# A nanobody interface on a bacterial polyhydroxyalkanoic acid system protein

A tyrosine on one of the target's helices lies where the binder's CDR1 and CDR2 loops meet, with lysines, histidines and hydrophobic side chains around it. The target is a bacterial polyhydroxyalkanoic acid system protein, and the binder is a 120-residue nanobody. All structures and outcomes here are computed predictions, not experimental measurements.

Target sequence: MSMHIDFPTRLPVSEAKARLQRLGEYLQAKHGIGVAWQGDEGTIRGRYLVVAIEGTVSVREGMVTFDGKDPGLLWRSKAKEYLTHKMSKYLDPAVPIDMLPSA

Starting binder: EVQLLESGGGEVQPGGSLRLSCAASGFDLDDALMSWYRQAPGKQREWVSEIGWLGRTKYAESVKGRFTISRDNAKNTLYLQMSSLRAEDTAVYYCAKSDRPGAPGIPDHWGQGTLVTVKP

The predicted pose of the binder on its target:
């Protein structure tokens, strides 16, 4: 009953984390999704309609990993598509961090 | 700068089909409430359809079953597939964006519109 997605990255851990913190600010501002960081792990909570959004994102050398609650068949592919789109944008080293949207 | 550019309008016979496109720039489509509106000559602009950021769709009763809203996030493009067109569907069709947490259903940006004419 979980959704697990790995996002390879060449970014240093500290830079990947800074970019994901910026994504968390953006998600809070746009969609009310909260991300709370402890070390290199972020806890995600939020809501879309009646569907709870819950999970963790962790950052380590070479990889960002999302582990979250499976939103079910109706929403799984859309949730994965959205997450992949944002991760690809925010973890792209060709995009300077100050060009990434935040709150 | 947010920009919305509609295309795909034209003339069609009753019962025909058209697909409208709206190319978006300046924001990610999957972070907004995206809508289609239309305005027939001499009438007020009316809501037609919307798609939420995770894909929930809604339709005006007059188009339900005939129109399908969709999007392509890679192309940042919104679509309206219109089928079984009728004379009363003749209008200028507008793409619209509503920001969050703003006023859902009240657009803050509009395209220039694309004309759809269903010949009698």
């Amino acid at each position: 009953m979980s959704m697990h997605i790995d996002f390879p990255t060449r970014l240093p851990v500290s830079e990947a984390k800074a970019r994901l913190q910026r994504l968390g600010e953006y998600l809070q501002a746009k969609h009310g999704i909260g991300v709370a960081w402890q070390g290199d792990e972020g806890t995600i909570r939020g809501r879309y309609l009646v569907v709870a959004i819950e999970g963790t994102v962790s950052v380590r050398e070479g990889m960002v990993t999302f582990d979250g609650k499976d939103p079910g068949l109706l929403w799984r592919s859309k949730a994965k598509e959205y997450l992949t789109h944002k991760m690809s944008k925010y973890l792209d080293p060709a995009v300077p961090i100050d060009m990434l949207p935040s709150a | 700068e947010v920009q919305l550019l509609e295309s795909g309008g034209g003339e069609v016979q009753p019962g025909g089909s058209l697909r409208l496109s709206c190319a978006a720039s300046g924001f990610d489509l999957d972070d907004a409430l995206m809508s289609w509106y239309r305005q027939a000559p001499g009438k007020q602009r009316e809501w037609v359809s919307e798609i939420g950021w995770l894909g929930r769709t809604k339709y005006a009763e007059s188009v339900k079953g005939r129109f399908t809203i969709s999007r392509d996030n890679a192309k940042n493009t919104l679509y309206l597939q219109m089928s079984s067109l009728r004379a009363e569907d003749t209008a200028v069709y507008y793409c619209a964006k509503s920001d969050r947490p703003g006023a859902p259903g009240i657009p803050d940006h509009w395209g220039q519109g694309t004309l759809v004419t269903v010949k009698p």

Each mutant is made from the best design so far, called the reference, and compared with it. Edits are always to the binder. At the start, its CDR1 residues Asp28, Asp30 and Asp31 all form salt bridges with target Lys86, while its CDR2 residues Trp53 and Leu54 lie against target Tyr48 and the helical tyrosine, Tyr82.

## CDR2 and the target's tyrosines

According to the prediction, changing tryptophan 53 to phenylalanine and aspartate 99 to tyrosine makes the binder worse at holding the target. In the reference, Trp53 rests against target His31, Ile33, Tyr48 and Tyr82, and Asp99 in CDR3 pairs with target Lys30. The mutant has no reliable pose, and either the smaller ring or the lost charge could be responsible.

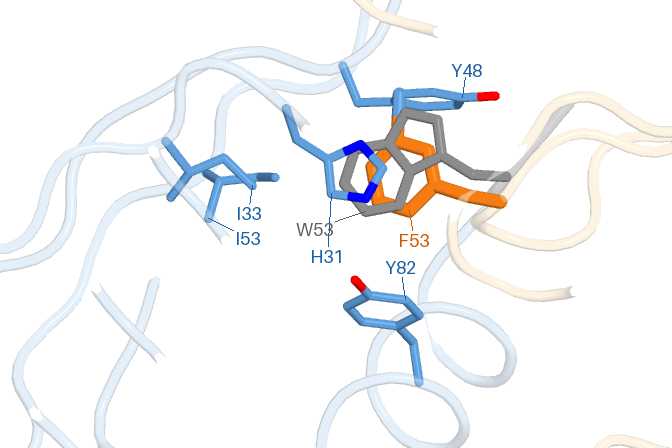
Tryptophan 53 to phenylalanine, with the old side chain gray, the new one orange, and target His31, Ile33, Tyr48, Ile53 and Tyr82 blue. These views use one predicted model apiece and draw its polar contacts as dashes; the discussion ignores those that don't recur across predictions.

For glycine 52 to proline with arginine 56 to alanine, predicted affinity improves over the reference. Arg56 gives up its contact with target Leu49, and the new side chains only graze the target. Their neighbours shift, however: binder Ile51 and Leu54 reach target Lys78, and Trp53 reaches target Ile53. This repacking may outweigh the lost contacts of Leu54, Asn73 and Asp99 with target Tyr82, Glu81 and Lys30, respectively. Both edits carry forward.

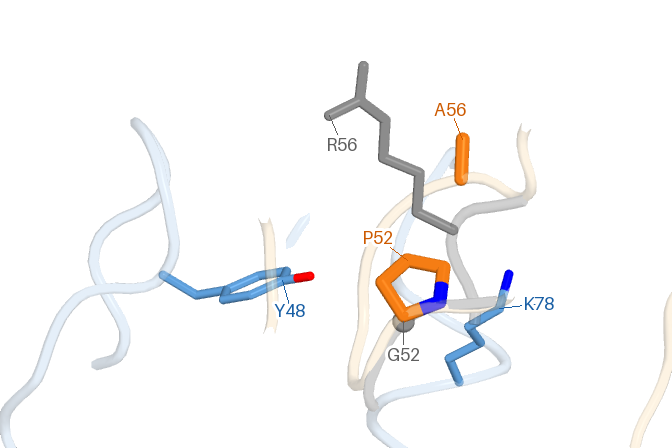
Glycine 52 to proline and arginine 56 to alanine near target Tyr48 and Lys78, with the old binder laid onto the new pose.

With aspartate 31 to threonine and tryptophan 53 to isoleucine, modelled binding deteriorates sharply. Asp31 hydrogen-bonds to target Tyr26, His31 and Tyr82 as well as forming its salt bridge. Threonine lacks the charge and isoleucine lacks the broad face of Trp53, which may be why the mutant cannot be placed with confidence.

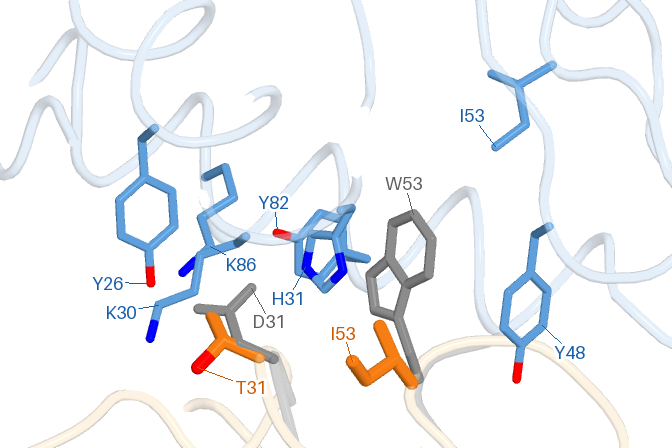
Aspartate 31 to threonine and tryptophan 53 to isoleucine, overlaid on the earlier pose by target Tyr26, His31, Tyr48, Tyr82 and Lys86.

The short version for leucine 54 to phenylalanine with glycine 55 to proline: much worse binding is expected. Leu54 fits against target Tyr48, Lys78 and Ala79, and the Gly55 backbone hydrogen-bonds to that lysine. No dependable pose emerges; proline may distort the turn, and the ring may crowd it.

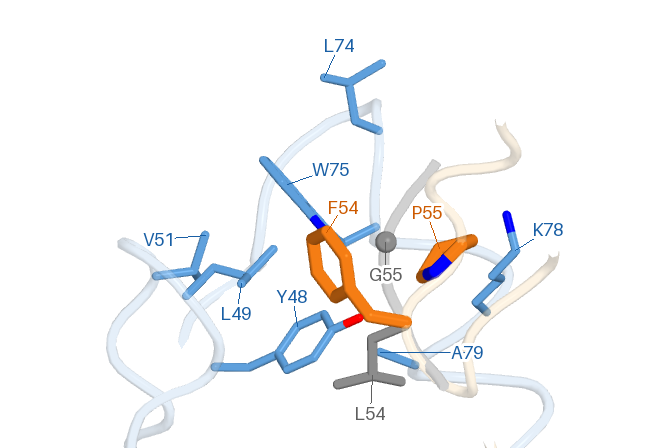
Leucine 54 to phenylalanine and glycine 55 to proline, overlaid on the earlier pose by target Tyr48, Trp75, Lys78 and Ala79.

## CDR3 and the rim of the site

The prediction is that proline 101 to asparagine and alanine 103 to glutamate make the binder better at holding the target. Position 101 touches target Tyr48 before and after, and position 103 has no lasting contact in either form, so the contacts do not explain the gain. Both edits join the reference.

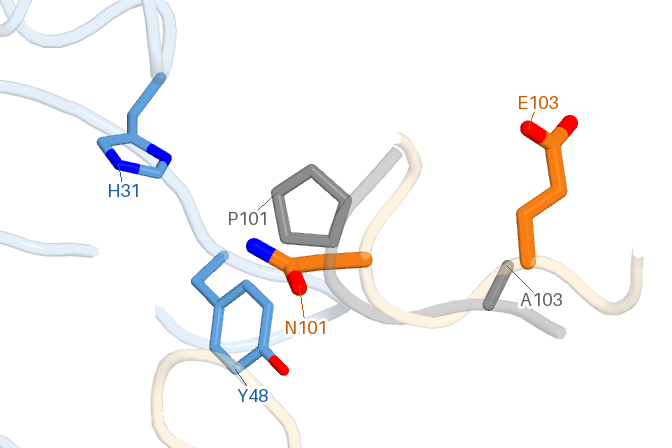
Proline 101 to asparagine and alanine 103 to glutamate, with target His31 and Tyr48.

For aspartate 28 to glutamate with glycine 55 to leucine, computed affinity declines. Glu28 keeps a salt bridge to target Lys89 but loses target His85 and Lys86. Leu55 meets target Trp75 in place of the backbone bond to target Lys78. New contacts from Leu54 to target Tyr82 and from Arg100 to the backbone of target His31 apparently do not compensate.

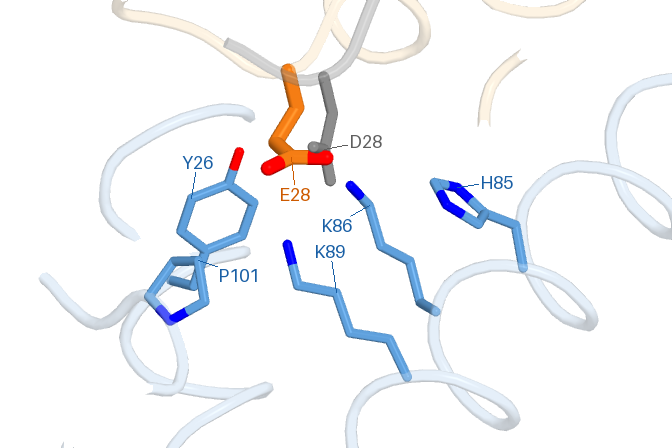
Aspartate 28 to glutamate beside target His85, Lys86 and Lys89.

With asparagine 101 to arginine and glycine 102 to glutamate, modelled binding holds about steady. Arg101 stays against target Tyr48, adds hydrogen bonds to it and to the backbone of target Lys30, and touches target His31. Glu102 leans on target Leu49, which glycine only brushes. The cost of ordering long, charged side chains may cancel these gains, and the reference stands.

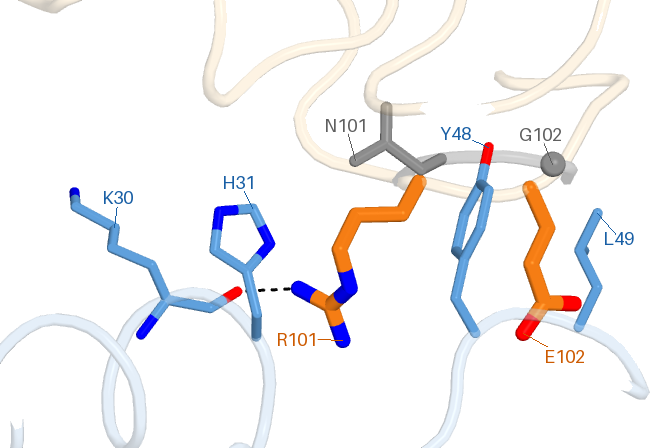
Asparagine 101 to arginine and glycine 102 to glutamate, with target Lys30, His31, Tyr48 and Leu49.

The short version for alanine 32 to tyrosine with glycine 102 to isoleucine: better binding is expected. Where Ala32 has no stable partner, Tyr32 hydrogen-bonds from CDR1 to target Lys30. Ile102 covers target Tyr48 and Leu49, a plausible hydrophobic match, and Asn101 now touches and hydrogen-bonds to target His31. Either edit could supply the gain, and both are kept.

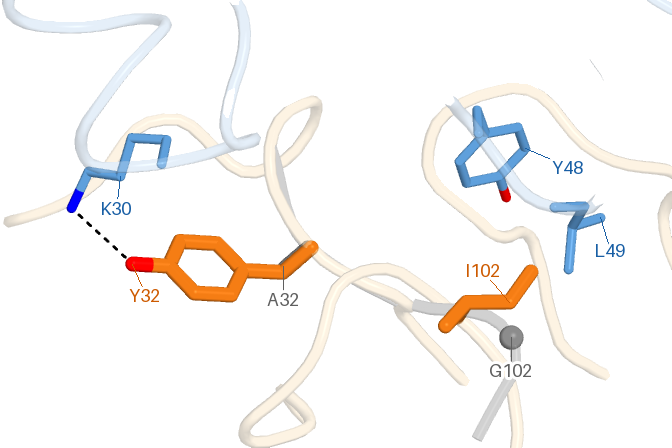
Alanine 32 to tyrosine and glycine 102 to isoleucine, with target Lys30, Tyr48 and Leu49.

## The CDR1 aspartates and the CDR2 turn

According to the prediction, aspartate 31 to glutamine and glycine 55 to aspartate leave the binder far worse at holding the target. In the reference, the Gly55 backbone now bonds to both target Tyr48 and Lys78. The mutant's placement is uncertain, but glutamine cannot replace the Asp31 salt bridge to target Lys86, and a side chain at 55 may strain the turn.

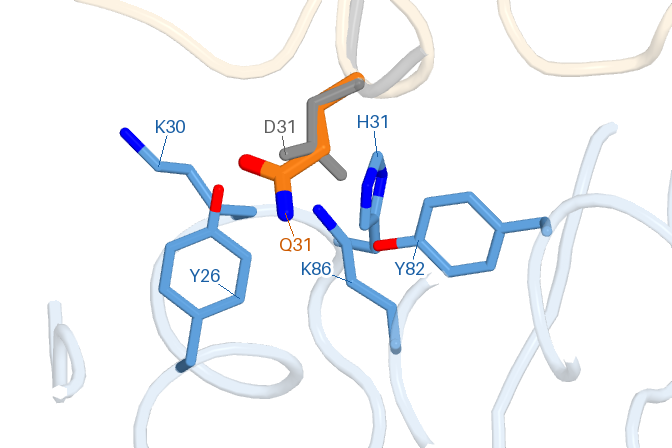
Aspartate 31 to glutamine, overlaid on the earlier pose by target Tyr26, His31, Tyr82 and Lys86.

For aspartate 30 to arginine with glycine 55 to phenylalanine, predicted affinity falls steeply. Asp30 lies on target Tyr82, hydrogen-bonds to target His85 and pairs with target Lys86. Arginine would put a positive charge beside that lysine, and phenylalanine would add bulk to the turn. Without a trustworthy pose, both explanations remain inferences.

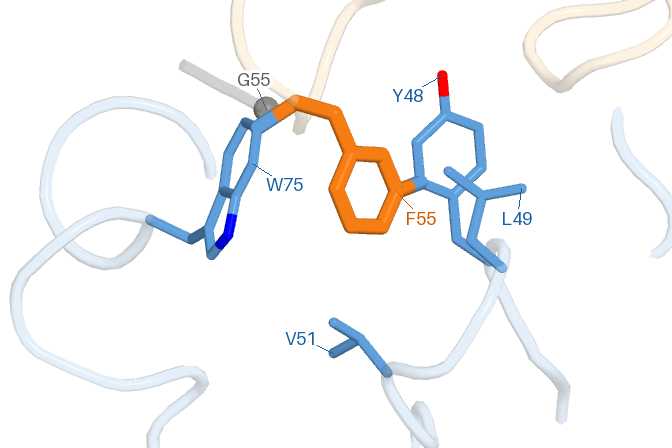
Glycine 55 to phenylalanine near target Tyr48, Leu49, Val51 and Trp75.

With isoleucine 51 to arginine and tryptophan 53 to lysine, computed binding deteriorates greatly. The mutant finds no convincing position on the target. Arginine may be repelled by target Lys78, which binder Ile51 touches, and lysine is probably a poor substitute for Trp53 among aromatic and aliphatic side chains.

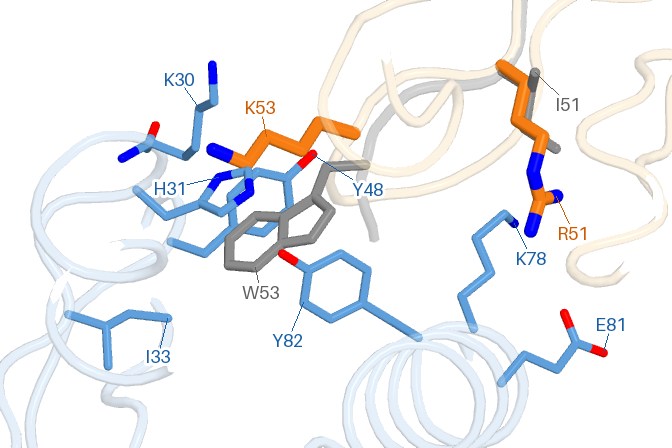
Isoleucine 51 to arginine and tryptophan 53 to lysine, overlaid on the earlier pose by target His31, Tyr48, Lys78 and Tyr82.

The short version for aspartate 31 to serine with leucine 54 to methionine: much weaker binding is predicted. The binder adopts a different pose. Ser31 bonds to target His85, Lys86 and Lys89 rather than to the aromatic partners of Asp31, and Met54 lies on target Val95 and Met99, away from the leucine's site. This suggests that the original pair helps orient the binder.

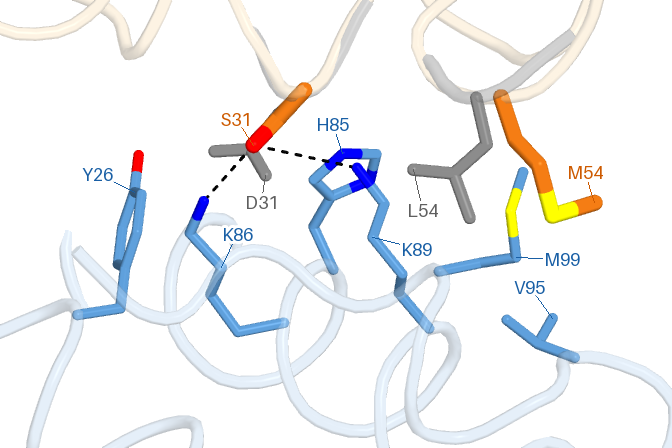
Aspartate 31 to serine and leucine 54 to methionine by target His85, Lys86, Lys89, Val95 and Met99, with the old binder laid onto the new pose.

## The surface around target Tyr48

The prediction is that tyrosine 32 to aspartate and tryptophan 53 to isoleucine make the binder much worse at holding the target. Asp32 turns the hydrogen bond with target Lys30 into a salt bridge, though binder Lys97 now brings a like charge close. Of the tryptophan's partners, isoleucine keeps only target Tyr48. Binder Ile51, Gly55 and Asn101 also lose contacts, which the arrival of Arg100 on target His31 and Tyr48 seemingly cannot offset.

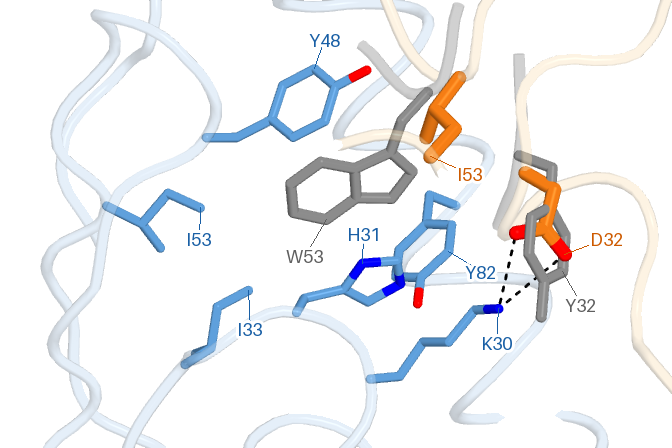
Tyrosine 32 to aspartate and tryptophan 53 to isoleucine, with target Lys30, His31, Tyr48 and Tyr82.

For aspartate 30 to glutamate with tryptophan 53 to isoleucine, modelled affinity drops far below the reference. There is no reliable pose to inspect. Glutamate preserves the charge facing target Lys86, so suspicion falls on the missing tryptophan ring, although neither edit is tested alone.

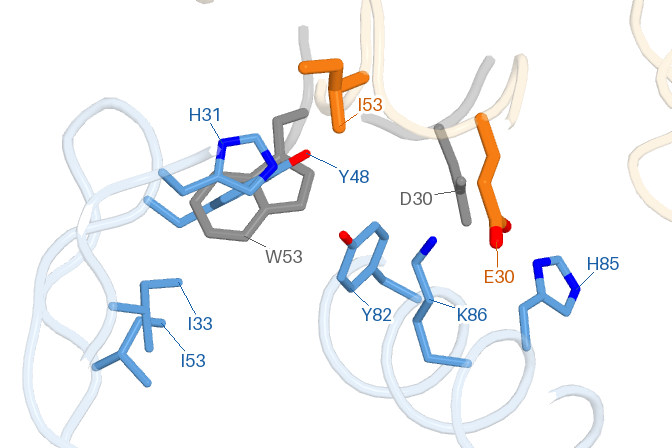
Aspartate 30 to glutamate and tryptophan 53 to isoleucine, with target Tyr48, Tyr82, His85 and Lys86.

With leucine 54 to tryptophan and asparagine 101 to leucine, predicted binding worsens severely. The mutant's pose is unresolved. Tryptophan may be too large for the leucine's place by target Tyr48, Lys78 and Ala79, and the Leu101 side chain cannot reproduce the hydrogen bond to target His31.

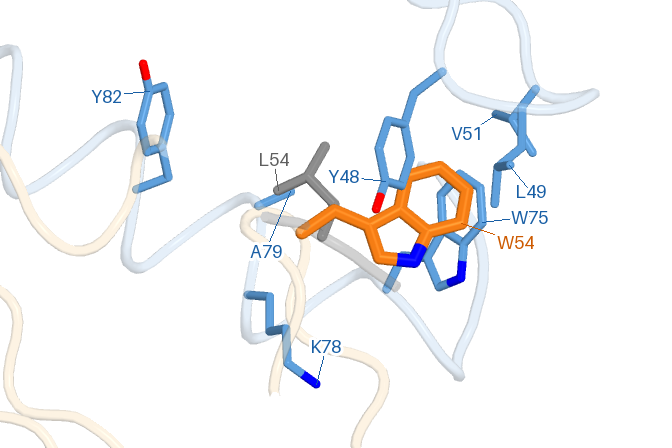
Leucine 54 to tryptophan, overlaid on the earlier pose by target Tyr48, Trp75, Lys78 and Ala79.

The short version for aspartate 30 to glutamate with leucine 54 to phenylalanine: far poorer binding is expected. Both new residues keep the old contacts, and Phe54 adds target Tyr82 and a backbone bond to target Tyr48. Elsewhere, binder Asp28, Ile51 and Trp53 lose their packing against target His85, Lys78 and Ile53, respectively. The larger side chains may be pushing their neighbours out of place.

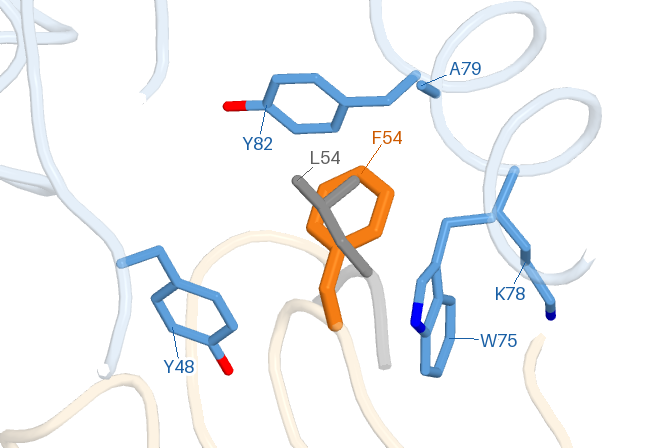
Leucine 54 to phenylalanine among target Tyr48, Trp75, Lys78, Ala79 and Tyr82.

According to the prediction, tryptophan 53 to leucine and glycine 55 to glutamine greatly weaken the binder's hold. Leu53 retains target Tyr48, adding a backbone bond to it, and Tyr82, but misses target His31, Ile33 and Ile53. Gln55 touches target Leu49 and keeps only the backbone bond to target Lys78, from which binder Ile51 withdraws. Leucine probably underfills the tryptophan's space.

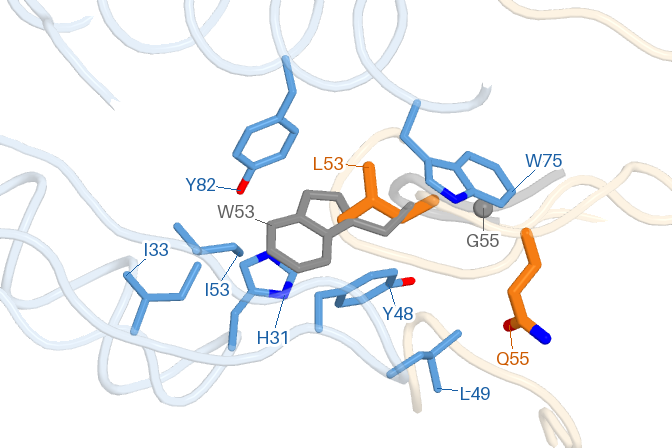
Tryptophan 53 to leucine and glycine 55 to glutamine, with target His31, Ile33, Tyr48, Leu49 and Tyr82.

For leucine 54 to phenylalanine with threonine 57 to proline, computed affinity shows a large decline. Phe54 keeps the leucine's partners and gains a backbone bond to target Tyr48, while Gly55 loses its own. Pro57 gives up a faint contact with target Lys78. Binder Ile51 and Trp53 again part from target Lys78 and Ile53, consistent with phenylalanine displacing the loop, though proline may contribute.

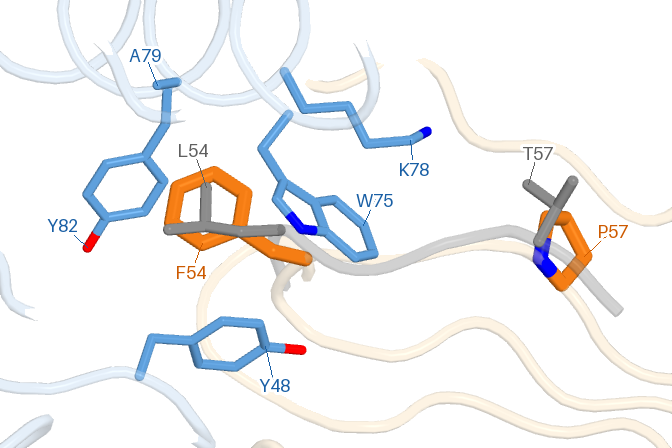
Leucine 54 to phenylalanine and threonine 57 to proline, with target Tyr48, Lys78 and Ala79.

With isoleucine 102 to glycine and aspartate 108 to serine, modelled binding stays about level, and the reference is retained. The packing of Ile102 on target Tyr48 and Leu49 disappears, as do the hydrogen bonds from Gly55 to target Tyr48 and from Asn101 to target His31. Position 108 has no persistent contact either way. The lost contacts thus look dispensable, hinting that Tyr32 supplies the earlier gain, unless Ser108 masks a loss.

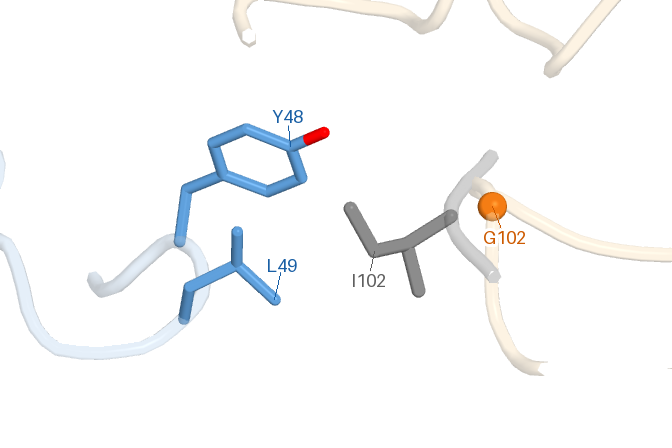
Isoleucine 102 to glycine beside target Tyr48 and Leu49.

## The whole interface

The best design combines glycine 52 to proline, arginine 56 to alanine, proline 101 to asparagine, alanine 103 to glutamate, alanine 32 to tyrosine and glycine 102 to isoleucine. It is predicted to bind far better than the start, and its interface is modelled with confidence.

Final binder: EVQLLESGGGEVQPGGSLRLSCAASGFDLDDYLMSWYRQAPGKQREWVSEIPWLGATKYAESVKGRFTISRDNAKNTLYLQMSSLRAEDTAVYYCAKSDRNIEPGIPDHWGQGTLVTVKP

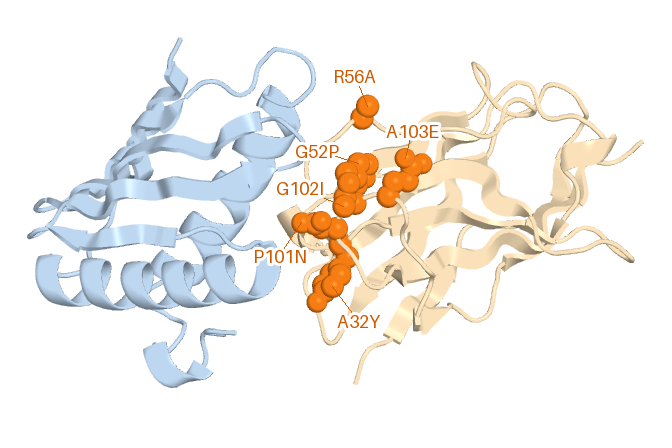
The final complex, with the target pale blue, the binder pale orange and side chains that differ from the start as orange spheres.

The predictions favor an acidic CDR1 beside a closely fitted, hydrophobic CDR2, though paired edits leave each position's share uncertain. In CDR1, they favor short aspartates at 28, 30 and 31 around target Lys86, with Asp31 also bonding to target Tyr26, His31 and Tyr82, and a tyrosine at 32 reaching target Lys30.

In CDR2, they favor tryptophan at 53 to span the surface from target His31 to Tyr82, leucine at 54, and glycine at 55 with its backbone bonded to target Lys78. Binder Ile51 supports that same lysine once Pro52 and Ala56 are in place. CDR3 is more tolerant: Asn101 with Glu103 is favored, while position 102 accepts quite different side chains.

The changes to avoid are removing or reversing the CDR1 charges, shrinking position 53, enlarging position 54, giving position 55 a side chain, and placing positive charge next to the target's lysines. Extra contacts at an edited residue do not ensure better predicted binding, especially when its neighbours lose theirs.